Side-chain swaps in a minibinder for a rice SWIRM domain

The surface this binder covers combines a helical patch of leucines and alanines, a helix end bearing an arginine, and loops that expose proline, leucine and phenylalanine. It belongs to the SWIRM domain of lysine-specific histone demethylase 1 homolog 1 from Oryza sativa subsp. japonica. All structures and binding outcomes here come from computation, not experiment.

Target sequence: ARELDAEALIALAAGFPADSLSEDEVAAAVLPRIGGVDQTNYLVVRNHVLALWRSNPLSPVASNAALASIRAEHAHLVAAAHSFLSDHAYINFGLAPSVISL

Starting binder, 72 residues: QNRLKSELEKRKRFLKQFQNDYKVYAAHFGEDDPNVVELKKLTDQAEEAIKKDKGFDEIFHKILLILRALAQ

Modelled complex:
Amino acid sequence: ARELDAEALIALAAGFPADSLSEDEVAAAVLPRIGGVDQTNYLVVRNHVLALWRSNPLSPVASNAALASIRAEHAHLVAAAHSFLSDHAYINFGLAPSVISL
Amino acid sequence: QNRLKSELEKRKRFLKQFQNDYKVYAAHFGEDDPNVVELKKLTDQAEEAIKKDKGFDEIFHKILLILRALAQ
Repeated sequence: ARELDAEALIALAAGFPADSLSEDEVAAAVLPRIGGVDQTNYLVVRNHVLALWRSNPLSPVASNAALASIRAEHAHLVAAAHSFLSDHAYINFGLAPSVISL
Repeated sequence: QNRLKSELEKRKRFLKQFQNDYKVYAAHFGEDDPNVVELKKLTDQAEEAIKKDKGFDEIFHKILLILRALAQ
């Protein structure tokens, strides 16, 4: 219960609707088709990746670390969410090279 | 010149992000929550740091730590 509420809250705080695609996600074509089961699963994955970042913002969220908590059949959704979030600086931002190296 | 403008635009984007964080967390936890109070203070300081072109990075780091606390 806390996990569901907490990740939705984090998504809202990060500027995302918790249960739909944001304008940036639509523009970036993160999914080949809008709607359906893939969108529902993508949104859960996207919110989870945001939560991983927010819980440890001094270390990057690697694509494979995000995969550790996600079913293998959803690996393509993890890739889509991680790439989008990283490319747009919703995650993995503010890290100095020297801090990263430590 | 272009590097400096790019950095300014990044800082403005982060400021808008942090203002949204404040709005959402204030609505959820209340404006009197100690972490929400601190987030507001730091976000206002970040806005001033952008205007003065000085000190943003230190405030940014502190905001990340407050956001971590709010995400717990």

The binder's first helix runs along target L9, L12, A13 and A14, while its third helix lies over target R54, S55, P57 and L58. Both reach target F93. Each candidate is built from the working design, the best so far, and compared with it. Residues belong to the binder unless marked as the target's.

Q: How does the starting design respond to R13I and R68F?

A: It ranks much lower. Isoleucine cannot replace the hydrogen bond from R13 to the target H88 backbone. F68 rests against target W53, R54 and P57, where arginine met target S55 and P57, and nearby L65 loses target L58. Either swap could be responsible.

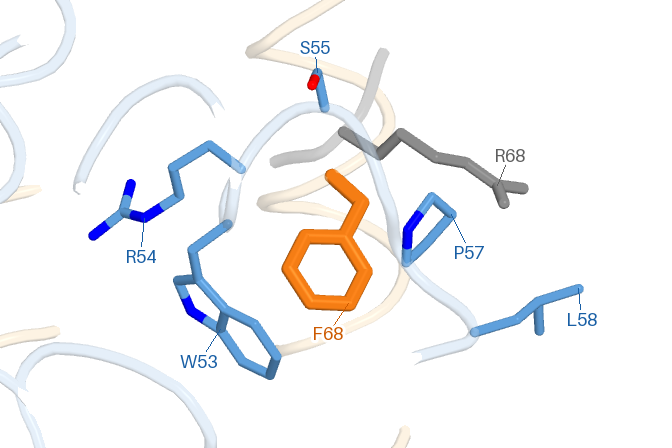
R68F beside target W53, R54, S55 and P57, with the old side chain gray, the new one orange and target residues blue. Each close-up shows one of several predicted models, with close polar atoms joined by dashes; some don't hold up in repeat predictions, and the text doesn't count them.

Q: What do H28F, F60E and Q72Y do together?

A: Predicted binding is far weaker, and the binder has no reliable placement. Originally H28 lies on target L9, F60 covers target F93 and G94, and Q72 grazes target S55. Putting a charge beside the target's phenyl ring may be costly, but there are no trustworthy new contacts to check.

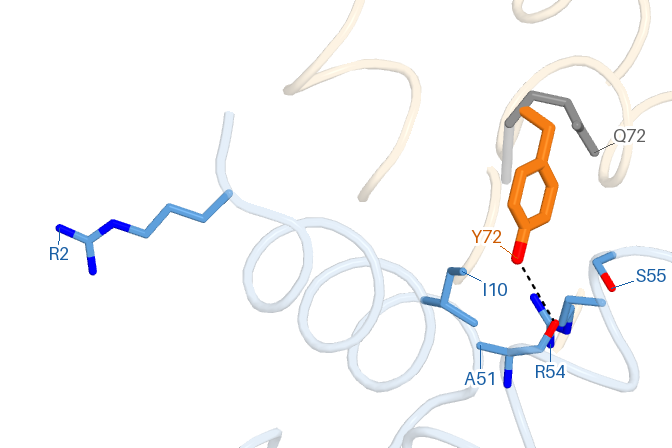
Q72Y near target I10, R54 and S55.

Q: Where does a candidate with V24K, L65I and L67Y rank?

A: Far lower, with an uncertain pose. In the working design, V24 sits against target L12 and A13, L65 meets target L58, and L67 only brushes target R54. A long, charged lysine plausibly suits the valine's nonpolar site poorly, though its effect is not isolated.

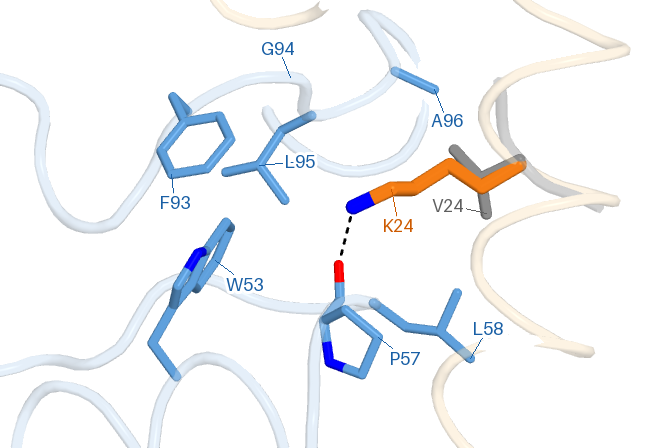
V24K, with the old binder laid onto the new pose, near target W53, P57, L58 and F93.

Q: What is the effect of F14M with H61F?

A: The predicted effect is negative. M14 keeps target F93 and adds target G94, while F61 touches target L58 as histidine did. Elsewhere on the third helix, L64, L65 and A71 lose target F93, L58 and R54 respectively, which may outweigh the first helix's gains.

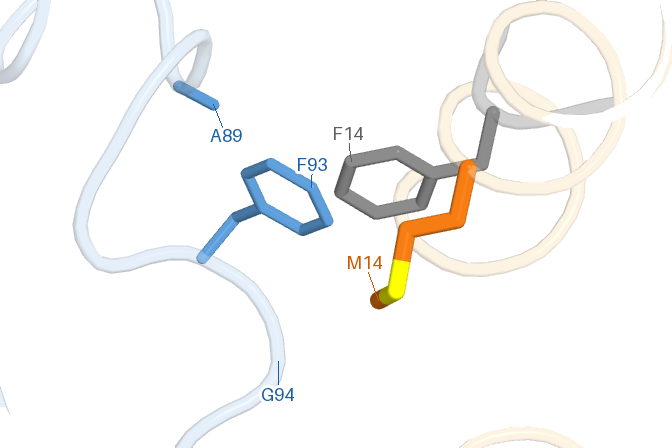
F14M with target A89, F93 and G94.

Q: How do H61A and Q72N fare?

A: The candidate ranks lower. At the binder's tip, N72 turns a glancing contact into a hydrogen bond with the target S55 backbone. However, A61 meets target V99 instead of target L58, and L64 and L65 come away from target P57 and L58. Uncovering that nonpolar loop is a possible cause.

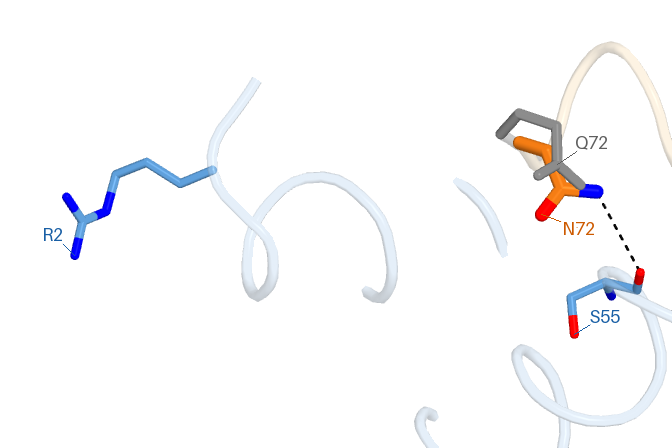
Q72N beside target R2 and S55.

Q: What happens with the neighbouring swaps V24N and Y25E?

A: Predicted affinity is much lower, and no dependable pose emerges. V24 and Y25 normally cover target L9, L12 and A13 from the first helix. An amide and a carboxylate would probably give up water there without finding polar side chains in return.

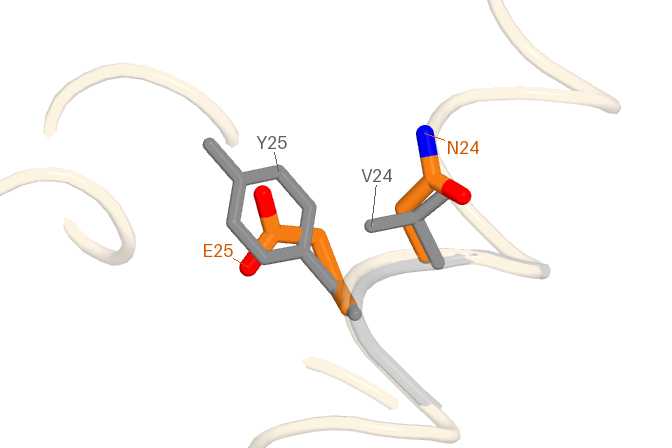
Y25E and V24N, with the old binder laid onto the new pose and no target residue near enough to draw.

Q: Do D21S and R68Q change the ranking?

A: It stays about level, and the working design is retained. S21 replaces the salt bridge to target R54 with a hydrogen bond and also bonds to the target A13 backbone. Q68 keeps arginine's packing on target S55 and P57 and bonds to the former's backbone. Neutral polar groups seem able to stand in for these charges.

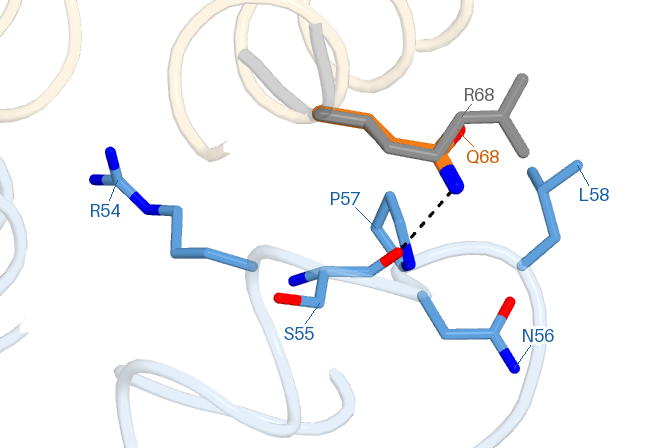
R68Q among target R54, S55, N56 and P57.

Q: Suppose R68Q comes with R13G and F29Y instead?

A: Predicted binding is essentially unchanged, so none is kept. G13 gives up the hydrogen bond to target H88, Y29 preserves the ring contact with target L9, and Q68 again bonds to target S55. The R13 bond appears dispensable here, although gains such as H28 reaching target L4 could mask a cost.

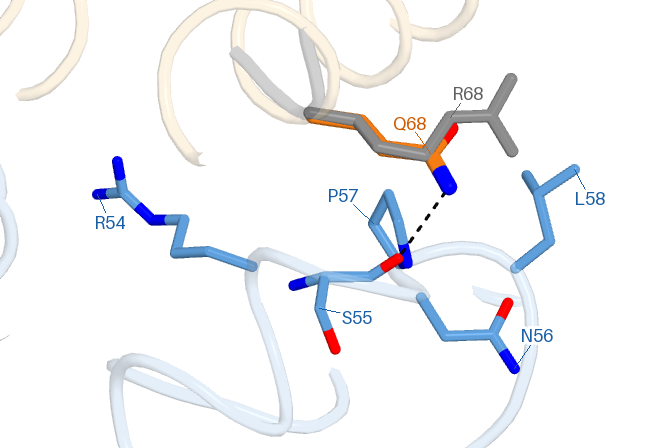
R68Q next to target S55, P57 and L58.

Q: What follows from two tryptophans, V24W and F60W?

A: They are predicted to impair binding severely, leaving the binder's position unresolved. The valine's seat on target L12 and A13, or the phenylalanine's on target F93 and G94, may lack room for an indole ring. A hydrophobic side chain still has to fit.

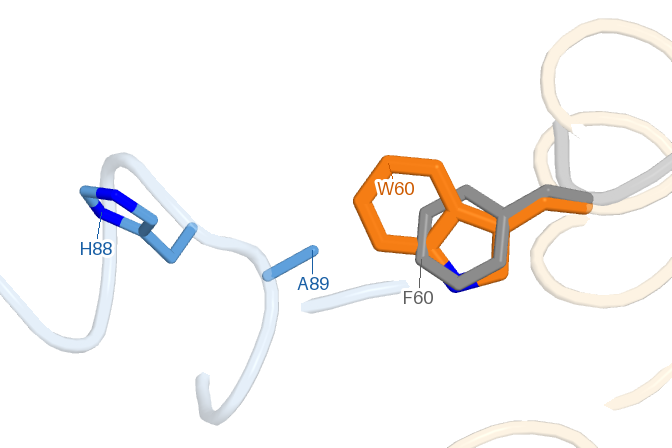
F60W, with the old binder laid onto the new pose, near target H88 and A89.

Q: How does F14L combine with D21S?

A: The candidate ranks about the same and is set aside. L14 contacts target F93 as phenylalanine did, suggesting that this position needs no aromatic ring. S21 again exchanges the salt bridge for hydrogen bonds to target R54 and A13.

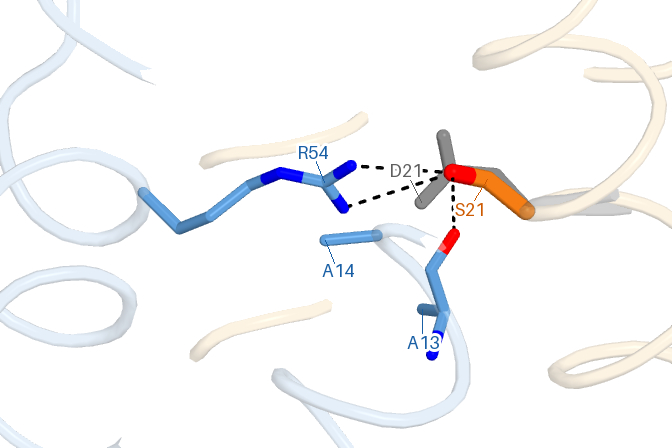
D21S with target A13, A14 and R54.

Q: What comes of Q17I, H28L and L65Y?

A: Predicted affinity is far lower, and the complex cannot be modelled with confidence. Q17 hydrogen-bonds to the backbone of target A13 and A14, which an isoleucine side chain cannot do. Changing the partners of target L9 and L58, at positions 28 and 65, may also contribute.

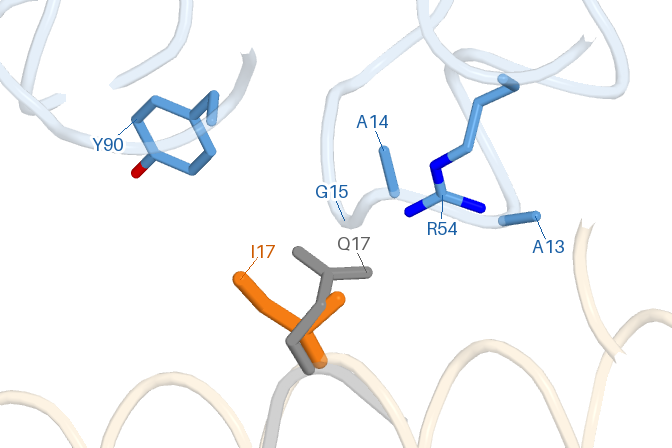
Q17I near target A13, A14, G15 and R54.

Q: How do L67Y and R68I affect the design?

A: The predicted effect is strongly negative. On the third helix, Y67 leans on target R54, which leucine hardly reached, while I68 keeps target P57 but drops target S55. L64 and L65 lose target F93 and L58, so the local gain may come at the expense of the helix's overall fit.

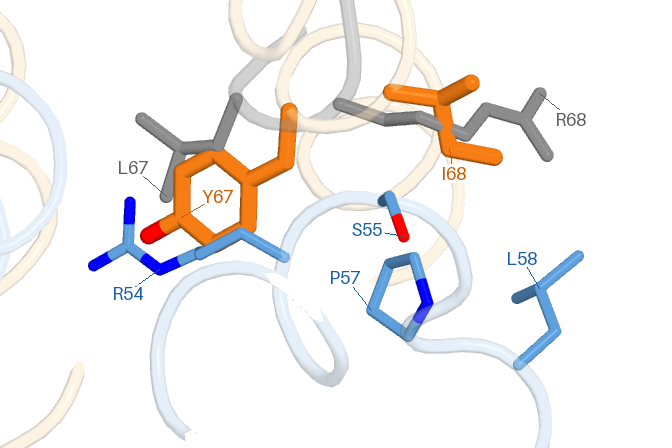
R68I and L67Y against target R54, S55, P57 and L58.

Q: Where do F14I, H61S and R68W place a candidate?

A: Much lower than the working design. I14 still meets target F93, but the short S61 lets go of target L58, and W68 keeps target S55 while losing target P57. L64 and L65 again slip off target F93 and L58, suggesting a poorly seated third helix.

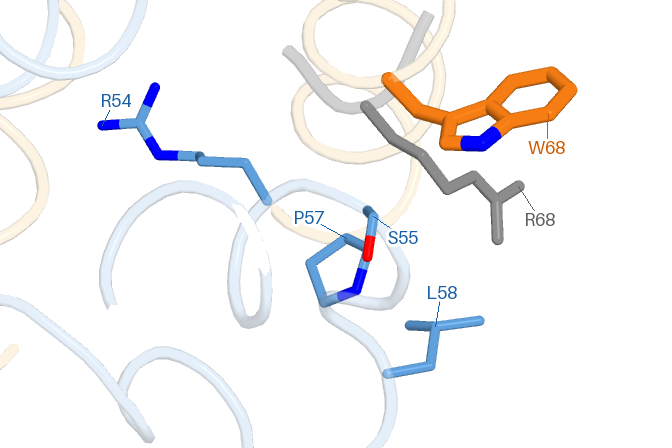
R68W beside target R54, S55, P57 and L58.

Q: What do R3P and F60T bring?

A: Predicted binding is stronger, and both enter the working design. Position 3, in the opening loop, has no stable target contact before or after. T60 keeps target F93 and releases target G94, while F18, L64 and L67 gain target F93, W53 and R54 respectively. A smaller residue at 60 may let its neighbours settle closer, though proline could contribute indirectly.

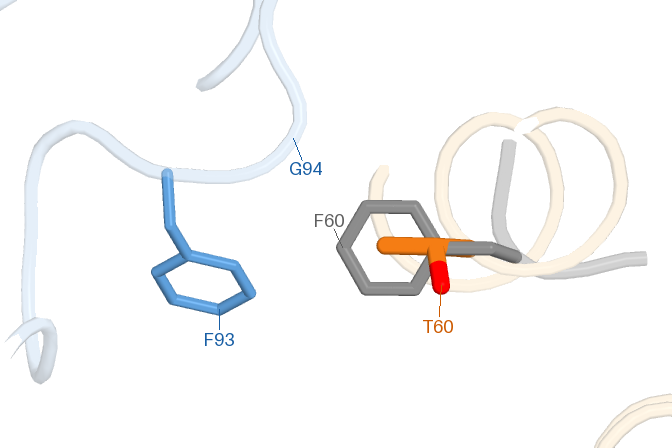
F60T with target F93 and G94.

Q: On that background, how do D21S and T60S fare?

A: The candidate ranks lower. S21 again swaps the salt bridge to target R54 for hydrogen bonding. S60, lacking threonine's methyl group, no longer holds target F93, and L64 loses target W53. Since D21S is tolerated in earlier candidates, position 60 is the likelier cause.

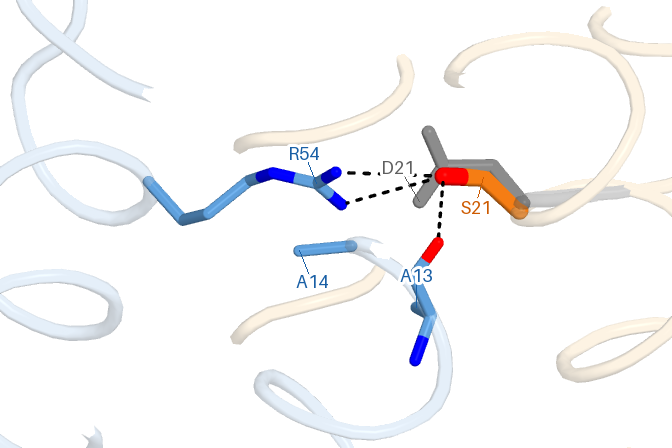
D21S facing target A13, A14 and R54.

Q: What is the result of R13A with D21H?

A: Predicted binding is much weaker. Binder A13 cannot keep arginine's bond to the target H88 backbone. H21 trades the salt bridge for a hydrogen bond to target R54 and adds packing on target A14 and R54. Similar bond losses are tolerated earlier, so the contacts leave this unexplained, though the ring may crowd the site.

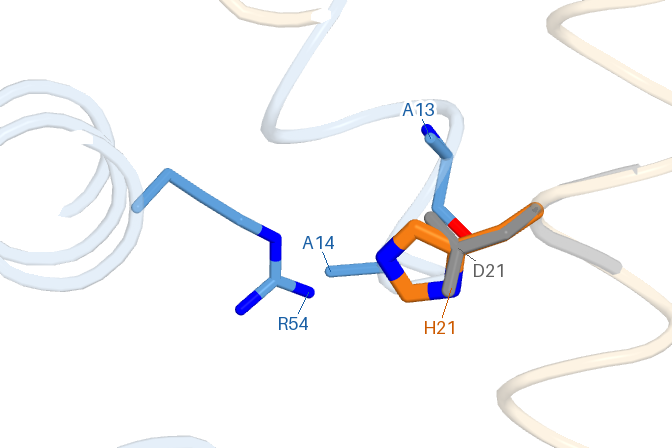
D21H amid target A13, A14 and R54.

Q: How does the combination D21S, T60L and L65M rank?

A: Slightly higher, and all three swaps are carried forward. S21 hydrogen-bonds to target A13 and R54 without aspartate's charge, and M65 takes over leucine's contact with target L58. L60 shows no consistent contact in this model, whereas threonine touched target F93. The contacts offer no clear reason for the small gain.

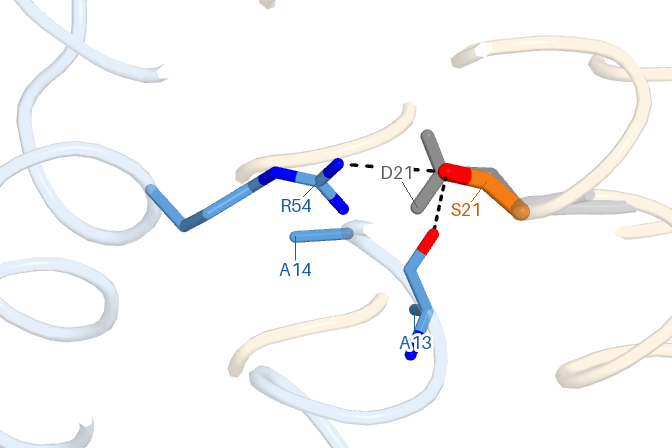
D21S alongside target A13, A14 and R54.

Q: What happens on adding R13H and F14L?

A: They are predicted to improve binding and join the working design. R13 by now has no lasting target contact, whereas H13 bonds to the backbone of target H88 and A89 and lies against target A89 and Y90. L14 keeps target F93 but leaves target A89, which K10 and Q17 now engage. The compact histidine plausibly suits this loop, perhaps with leucine making room.

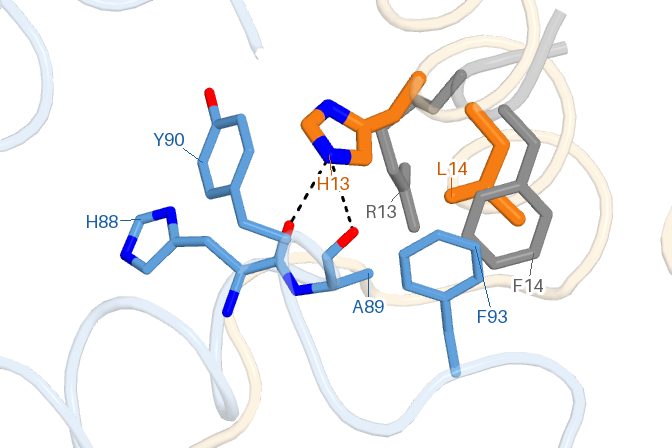
R13H and F14L with target H88, A89, Y90 and F93.

Q: What is the effect of R11D and L60I?

A: Predicted affinity is about the same, and neither is adopted. Position 11 stays off the target with either charge. L60 now touches target F93 and G94, while I60 keeps only the former. New packing by L64 and M65 may offset this and the contact H13 loses with target A89.

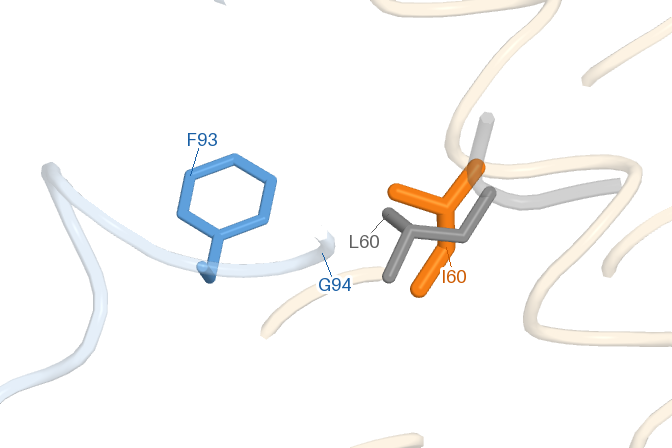
L60I beside target F93 and G94.

The best design overall carries R3P, R13H, F14L, D21S, F60L and L65M. It ranks far higher than the start, and its interface is predicted with confidence.

Final sequence: QNPLKSELEKRKHLLKQFQNSYKVYAAHFGEDDPNVVELKKLTDQAEEAIKKDKGFDEILHKILMILRALAQ

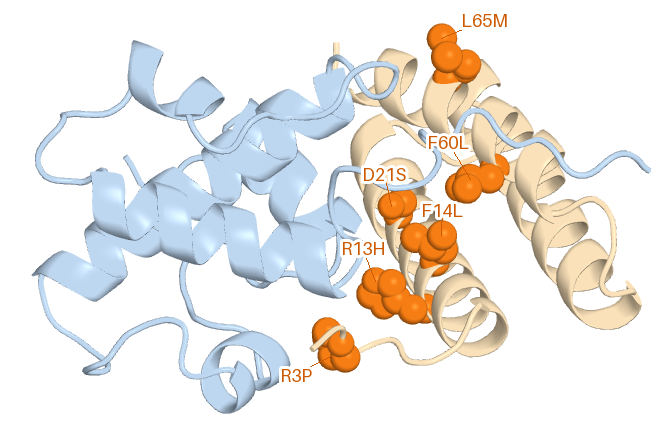
The whole final complex, with the target pale blue, the binder pale orange and side chains that differ from the start as orange spheres.

On the first helix, the predictions favor polar side chains that can bond to the target's backbone: H13 at target H88 and A89, Q17 at target A89, and N20 and S21 around target A13. Position 21 also faces target R54 and accepts serine or aspartate. Further along, compact V24 and the rings of Y25, H28 and F29 cover target L9, L12 and A13.

Around target F93, the predictions favor nonpolar packing from L14, F18, L64 and a medium-sized residue at 60, such as leucine, isoleucine or threonine. The third helix continues with leucine or methionine at 65 on target L58, arginine or glutamine at 68 on target P57, and L67 and A71 by target R54.

Because the swaps come in groups, the things to avoid are inferences. The predictions disfavor candidates with polar or bulky residues at 24, a charge at 25, isoleucine at 17, histidine at 21, replacements for H61, hydrophobic residues at 68, or glutamate, serine or tryptophan at 60.